# Shaping a nanobody against FliW

The target is the flagellar assembly factor FliW from Paenibacillaceae: MWIETAVLGRIEIAPEQVYLFPKGLPGFEEELRFAILPVEDTGFCYLQSLANAELAFVLINPFSIVPEYEFRLSEEDQLELGIEDQVIVYSIVTLREPFKRSTLNLLAPIVLSPATGSGRQVVLHHNDYGARHPLAAAGEGA

The starting binder is a nanobody: QVQLQESGGGLVQAGGSLRLSCAASGSLADVESSGWYRQAPGKQREFVAISIGGGTSYAGSVKGRFTISRDNAKNTVYLQMNSLEPEDTAVYYCNVLYGTLAYWGQGTQVTVSA

In silico complex, binder last:
């Protein structure tokens, strides 16, 4: 299918790259469909709105930054996502210069269910994860 | 609101080089990503290069010939284009993703003659 993106122009994507967010994202509740757009050779993806070509979020695999990252989904979240087996997890990032100022949101991951094509931003409870976790390891400067 | 202004386009012979500049009205230190795109007459706008989080990615047709870079002190994104071919003829646009919103420049014409 063809979509319009400001960050990549008009591109053809596979339907499996599209996820339905029935409740949108916090602050963007009317944005119901997003595409996952990997940026080759960088380790980042865009979370691209299908309805608004100018709206995108930058994502990273949080396990690449915090290998011990773990959490439990509530029964409500599991039901809404239709989770049967596996999920895909991303964190929204904020990129800055210098890179050491960059952060990822470990408190509220993006959780995707490939089996149902559904996604949700989930706010975690009963853990110590922060919304502005450093993207670079302390002292790396990146 | 970020405003972008491209410059550095023009007419060049095949095998030549050009450097495009994209001046931003806001600080590039707060930009999530920046990129270059092009549109030839009668074609769709296509991806050329992107810079994100200290990494870069290029379209296969320009890899090895084009280099994206930026100068944060000048709030300027660059596209160095080497070994230009007639197929590189297009209007070149820059964009930035600032926060969650992307902003576009007006474009600059690059024409490569045989």
């Amino acid at each position: 299918m063809w979509i319009e993106t400001a960050v990549l122009g008009r591109i053809e994507i596979a339907p499996e790259q599209v996820y339905l967010f029935p409740k949108g994202l916090p602050g963007f509740e009317e944005e119901l469909r997003f595409a996952i757009l990997p940026v080759e050779d960088t380790g980042f993806c865009y979370l691209q709105s299908l309805a608004n070509a100018e709206l995108a979020f930058v994502l990273i695999n949080p396990f690449s930054i915090v290998p011990e990252y773990e959490f439990r989904l509530s029964e409500e979240d599991q039901l809404e996502l239709g989770i049967e087996d596996q999920v895909i997890v991303y964190s929204i990032v904020t990129l800055r210069e210098p890179f050491k100022r960059s952060t990822l949101n470990l408190l509220a991951p993006i959780v995707l269910s490939p089996a149902t094509g559904s996604g949700r931003q989930v706010v975690l409870h009963h853990n110590d994860y922060g919304a502005r976790h450093p993207l670079a390891a302390a002292g790396e400067g990146a | 609101q970020v405003q972008l202004q491209e410059s550095g386009g023009g007419l060049v012979q095949a095998g030549g080089s050009l450097r495009l500049s994209c001046a931003a009205s806001g600080s590039l230190a707060d930009v999530e990503s920046s990129g270059w795109y092009r549109q030839a007459p009668g074609k769709q706008r296509e991806f050329v290069a992107i810079s994100i989080g200290g990494g870069t990615s290029y379209a296969g047709s320009v890899k090895g010939r084009f280099t994206i870079s930026r100068d944060n002190a000048k709030n300027t994104v660059y596209l160095q284009m080497n070994s230009l071919e007639p197929e590189d003829t297009a209007v070149y646009y820059c964009n930035v993703l600032y926060g969650t919103l992307a902003y576009w420049g007006q474009g600059t014409q690059v024409t490569v003659s045989a």

The site includes FliW's loop at A6 to G9, strands carrying F44, Y46 and A56 to V58, and the stretch from V93 to R101. Numbering runs sequentially along each chain, not by an antibody scheme. All structures and effects on binding are a model's informed guesses, not measurements. Each mutant is compared with the reference, the best design so far.

## The CDR loops and nearby framework

What follows from D to H at position 30 and A to T at position 102? Binder D30 forms a salt bridge with target R96, while A102 touches target A6 and hydrogen-bonds to E54, backbone to backbone. The mutant is predicted to bind worse. T102 keeps both contacts, and H30 only rests against R96. The lost charge pair may matter, but either edit could be responsible.

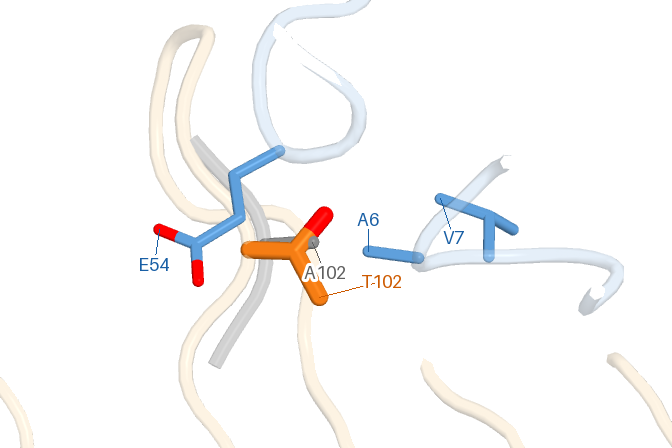
A to T at position 102 near target A6, V7 and E54, with the old side chain gray, the new one orange and the target blue. The close-ups each come from a single predicted structure, whose polar contacts are dashed; only those that persist from model to model count as bonds in the text.

How about A to L at position 29 with I to V at position 52? Binder A29 shares a backbone hydrogen bond with target E97, and I52 nestles among target T42, F44, Y46, V58 and L95. The predicted effect is strongly negative, and the model cannot place the binder reliably. Valine may underfill that greasy pocket, or leucine may crowd CDR1.

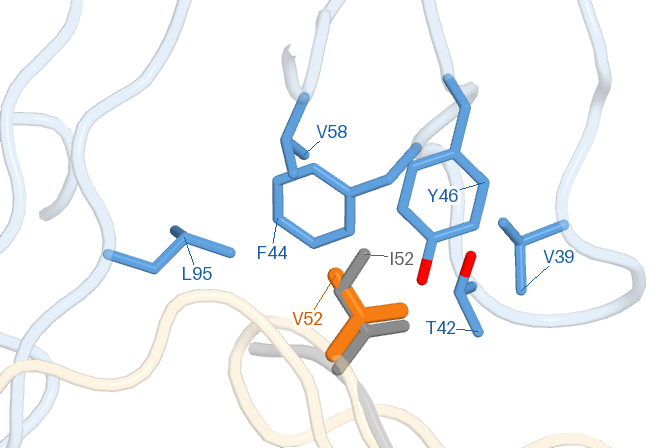
I to V at position 52, with target F44, Y46, V58 and L95.

What do E to I at position 32 and N to W at position 95 do? Binder E32 lies against target T94 and L95, bonding to the latter's backbone, and N95 bonds to target A6's backbone. Together they are predicted to diminish binding. I32 touches only L95, while W95 bonds to target V7 instead. Binder I52 and L97 each lose a contact, suggesting a disturbed fit.

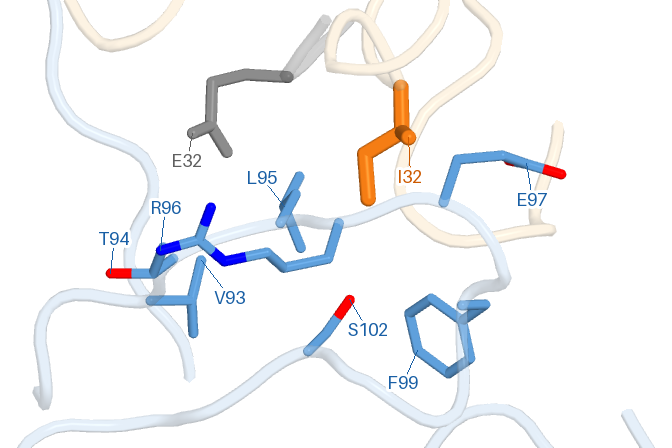
E to I at position 32, with target T94, L95 and R96.

And if E to I at position 32 comes with L to I at position 97? Binder E32 meets target T94 and L95, and L97 sits against target V7, Y46 and A56. This mutant is predicted to bind far worse, with no dependable docking geometry. Isoleucine branches close to the backbone, which may suit either spot poorly.

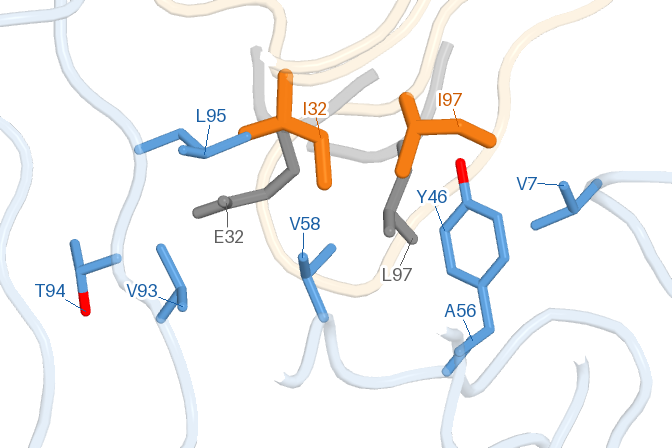
E to I at position 32 and L to I at position 97, with target V7, Y46, A56 and L95.

What comes of G to Y at position 53 plus N to W at position 95? Binder G53 grazes target F44, L95 and F99, and N95 bonds to target A6. The predicted effect is negative. Y53 reaches F99 and W95 meets target V7, but binder Y37 loses its hold on V7 and L8. The bulky tryptophan may be displacing it.

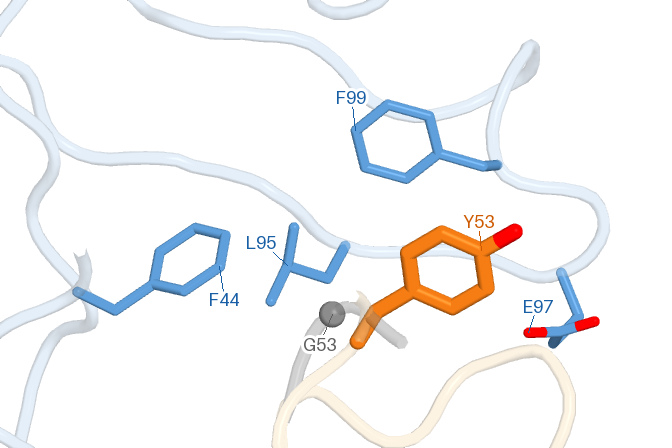
G to Y at position 53, with target F44, L95 and F99.

How do D to Q at position 30 and I to V at position 50 fare? Binder D30 pairs with target R96, and I50 leans on target Y46. Predicted binding is essentially unchanged, so the starting design remains the reference. Q30 touches R96 without a salt bridge, and V50 only skims Y46. Neither original interaction looks indispensable here.

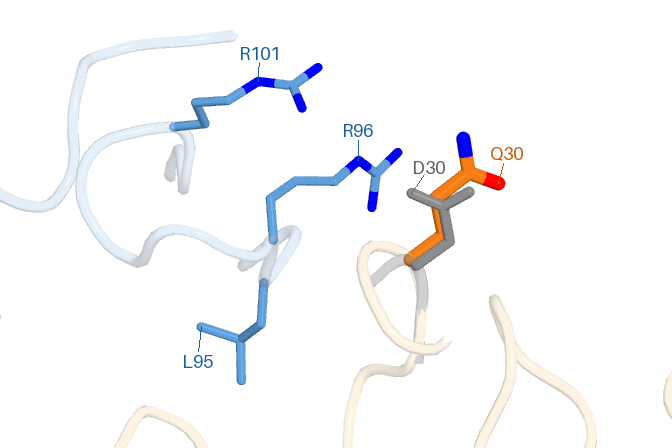
D to Q at position 30, with target R96 and R101.

## Around target V93 to R101

What happens with A to S at position 29 and G to L at position 54? Binder A29 bonds to target E97's backbone, while G54 has no lasting contact. The pair is predicted to boost binding and becomes the reference. S29 and binder N72 now sit against E97, and L54 meets target F99. Covering an aromatic ring with leucine plausibly helps, though the edits share the credit.

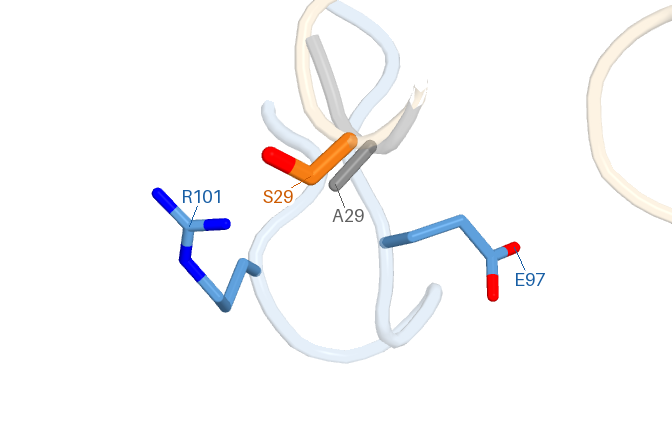
A to S at position 29, with target E97 and R101.

Where do E to M at position 32 and T to A at position 100 lead? In this reference, binder E32 contacts target T94 and L95 and pairs with R96. Binder T100 bonds to target A56's backbone and touches F57. The mutant is predicted to bind better, and both edits carry forward. A100 keeps those contacts, while M32 spreads across target V58, V93, T94 and L95. Flexible methionine may suit this largely nonpolar patch.

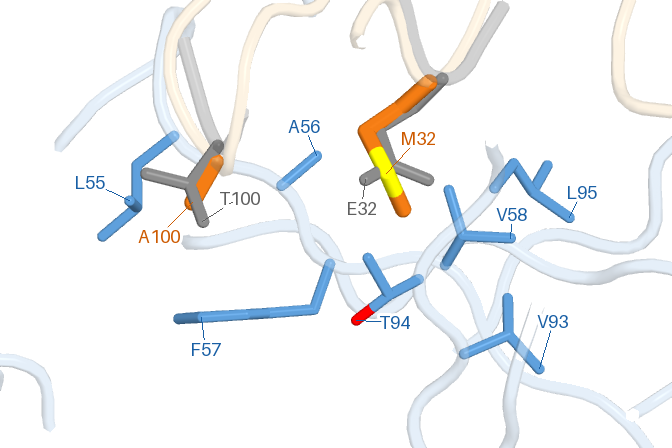
E to M at position 32 and T to A at position 100, with target A56, F57, V58 and L95.

What about M to D at position 32 with G to D at position 99? Binder M32 covers the patch just described, and G99 brushes target A56. The predicted effect is positive, making this the new reference. D32 touches target V58 and bonds to L95's backbone, while D99 has no stable partner. Binder D30 gains a backbone bond with target R96 and a salt bridge with R101, so CDR1 may be better seated.

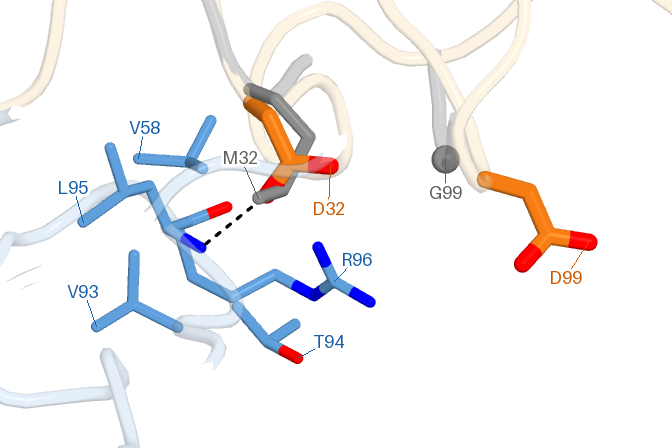
M to D at position 32 and G to D at position 99, with target V58, L95 and R96.

What results from D to E at position 32 and A to S at position 102? Binder D32 meets target V58 and L95, and A102 lies along target E54. They are predicted to diminish binding. S102 keeps its contacts, and E32 gains a salt bridge with target R96 but leaves V58. Binder N95 and L97 also lose contacts, which the extra charge pair apparently cannot offset.

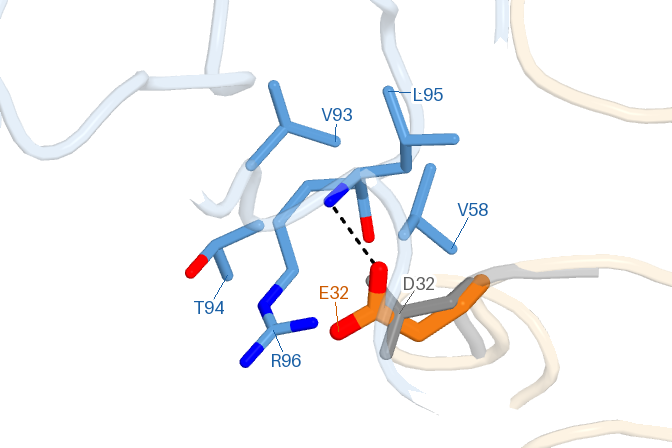
D to E at position 32, with target V58, L95 and R96.

Suppose D to E at position 32 comes instead with L to G at position 54? Binder D32 contacts target V58 and L95, and L54 covers target F99. The mutant is predicted to bind worse. E32 again pairs with target R96, but the V58 contact, the L95 hydrogen bond and the F99 contact all disappear. Any of these losses could contribute.

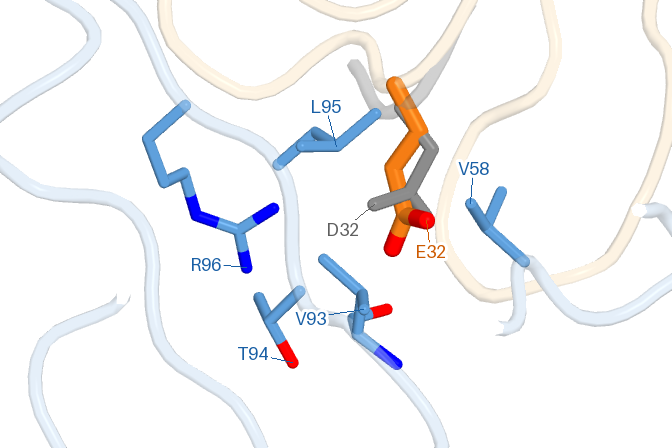
D to E at position 32, with target T94, L95 and R96.

## The target's strands and flanking loops

What is the effect of S to A at position 29 and A to T at position 100? Binder S29 adjoins target E97, and A100 adjoins target A56 and F57. Restoring these starting residues is predicted to diminish binding. The contacts stay the same and offer no explanation.

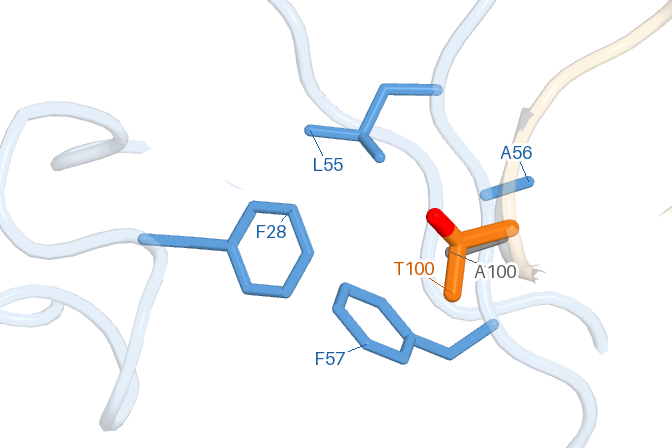
A to T at position 100, with target L55, A56 and F57.

How does CDR3 respond to L to W at position 97 and L to Y at position 101? Binder L97 touches target V7, Y46 and A56, and L101 touches target L55. The predicted effect is negative. Both rings reach additional target residues, but W97 leaves Y46 and binder N95 loses its bond to target A6. The extra bulk probably shifts the loop.

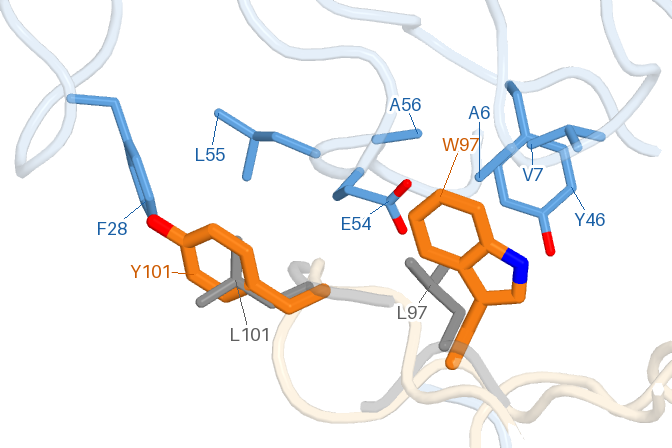
L to W at position 97 and L to Y at position 101, with target V7, F28, Y46 and L55.

What do D to F at position 30 and I to A at position 52 bring? Binder D30 pairs with target R96 and R101, and I52 fills the pocket by target F44 and Y46. Predicted binding falls sharply, and no trustworthy complex emerges. Both mutants that shrink I52 fare this way, which points to the pocket, although each carries a second edit.

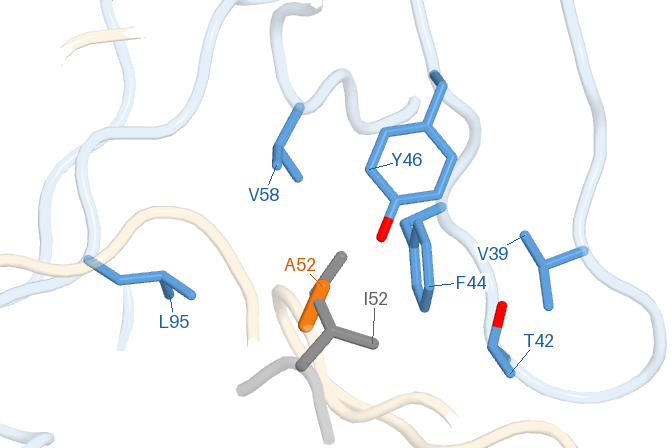
I to A at position 52, with target F44, Y46, V58 and L95.

What about S to G at position 29 with G to E at position 53? Binder S29 rests on target E97, and G53 sits just off target L95, E97 and F99. This mutant is predicted to bind much worse. G29 keeps only the backbone bond. E53 touches L95 and F99 but brings its negative charge near E97, and binder L54 loses F99. Repulsion and crowding are plausible causes.

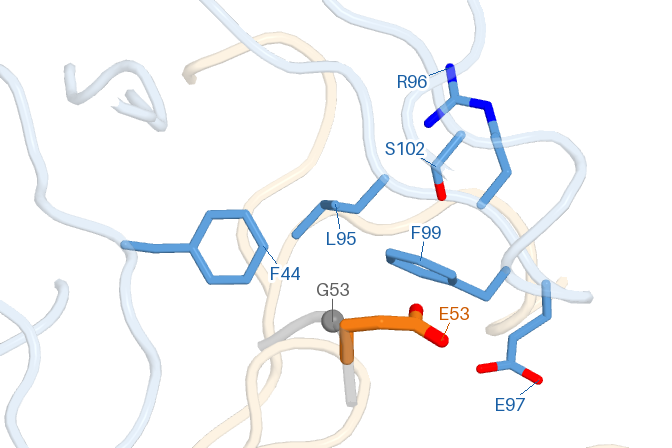
G to E at position 53, with target L95, E97 and F99.

How do S to H at position 29 and A to N at position 102 turn out? Binder S29 and A102 make backbone bonds with target E97 and E54, respectively. The predicted effect is strongly negative. Both bonds survive and N102 adds another, yet binder D32, N95 and L97 lose contacts with target V58, A6 and V7. The larger side chains may push the loops out of place.

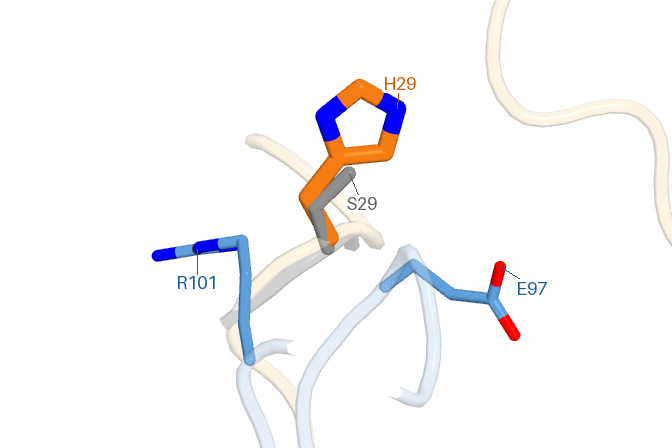
S to H at position 29, with target E97 and R101.

## What FliW favors

The best design carries S29, D32, L54, D99 and A100, and is predicted to bind far better than the start: QVQLQESGGGLVQAGGSLRLSCAASGSLSDVDSSGWYRQAPGKQREFVAISIGLGTSYAGSVKGRFTISRDNAKNTVYLQMNSLEPEDTAVYYCNVLYDALAYWGQGTQVTVSA

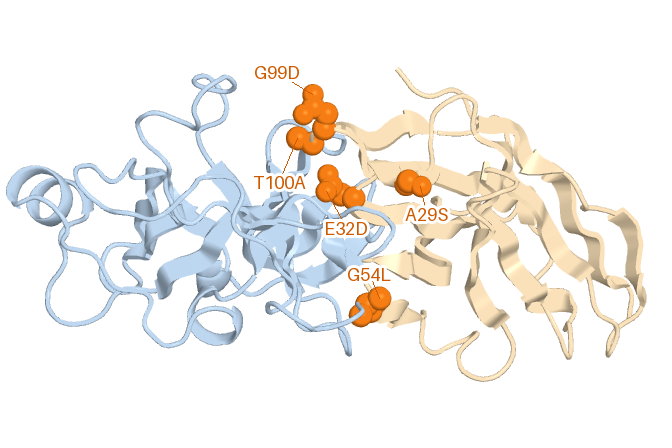
The final complex, with the target pale blue, the binder pale orange and the side chains that differ from the start as orange spheres.

Because the edits come in pairs, preferences at single positions are inferences. The predictions favor a nonpolar center, with binder I52 in the pocket of target F44, Y46, V58 and L95, binder L97 against target V7, Y46 and A56, and binder L54 on target F99.

Around that center, they favor small residues where backbones pair: binder S29 with target E97, A100 with target A56, and A102 with target E54. Short, polar D32 and N95 suit the backbone at target L95 and A6. Binder D30 complements target R96 and R101, although glutamine appears tolerated in the starting design.

The predictions argue against shrinking binder position 52, adding bulk at 29, 95, 97 or 102, placing isoleucine at 32, and putting an acid at 53 beside target E97. Here, a new contact often fails to make up for disturbing the existing fit.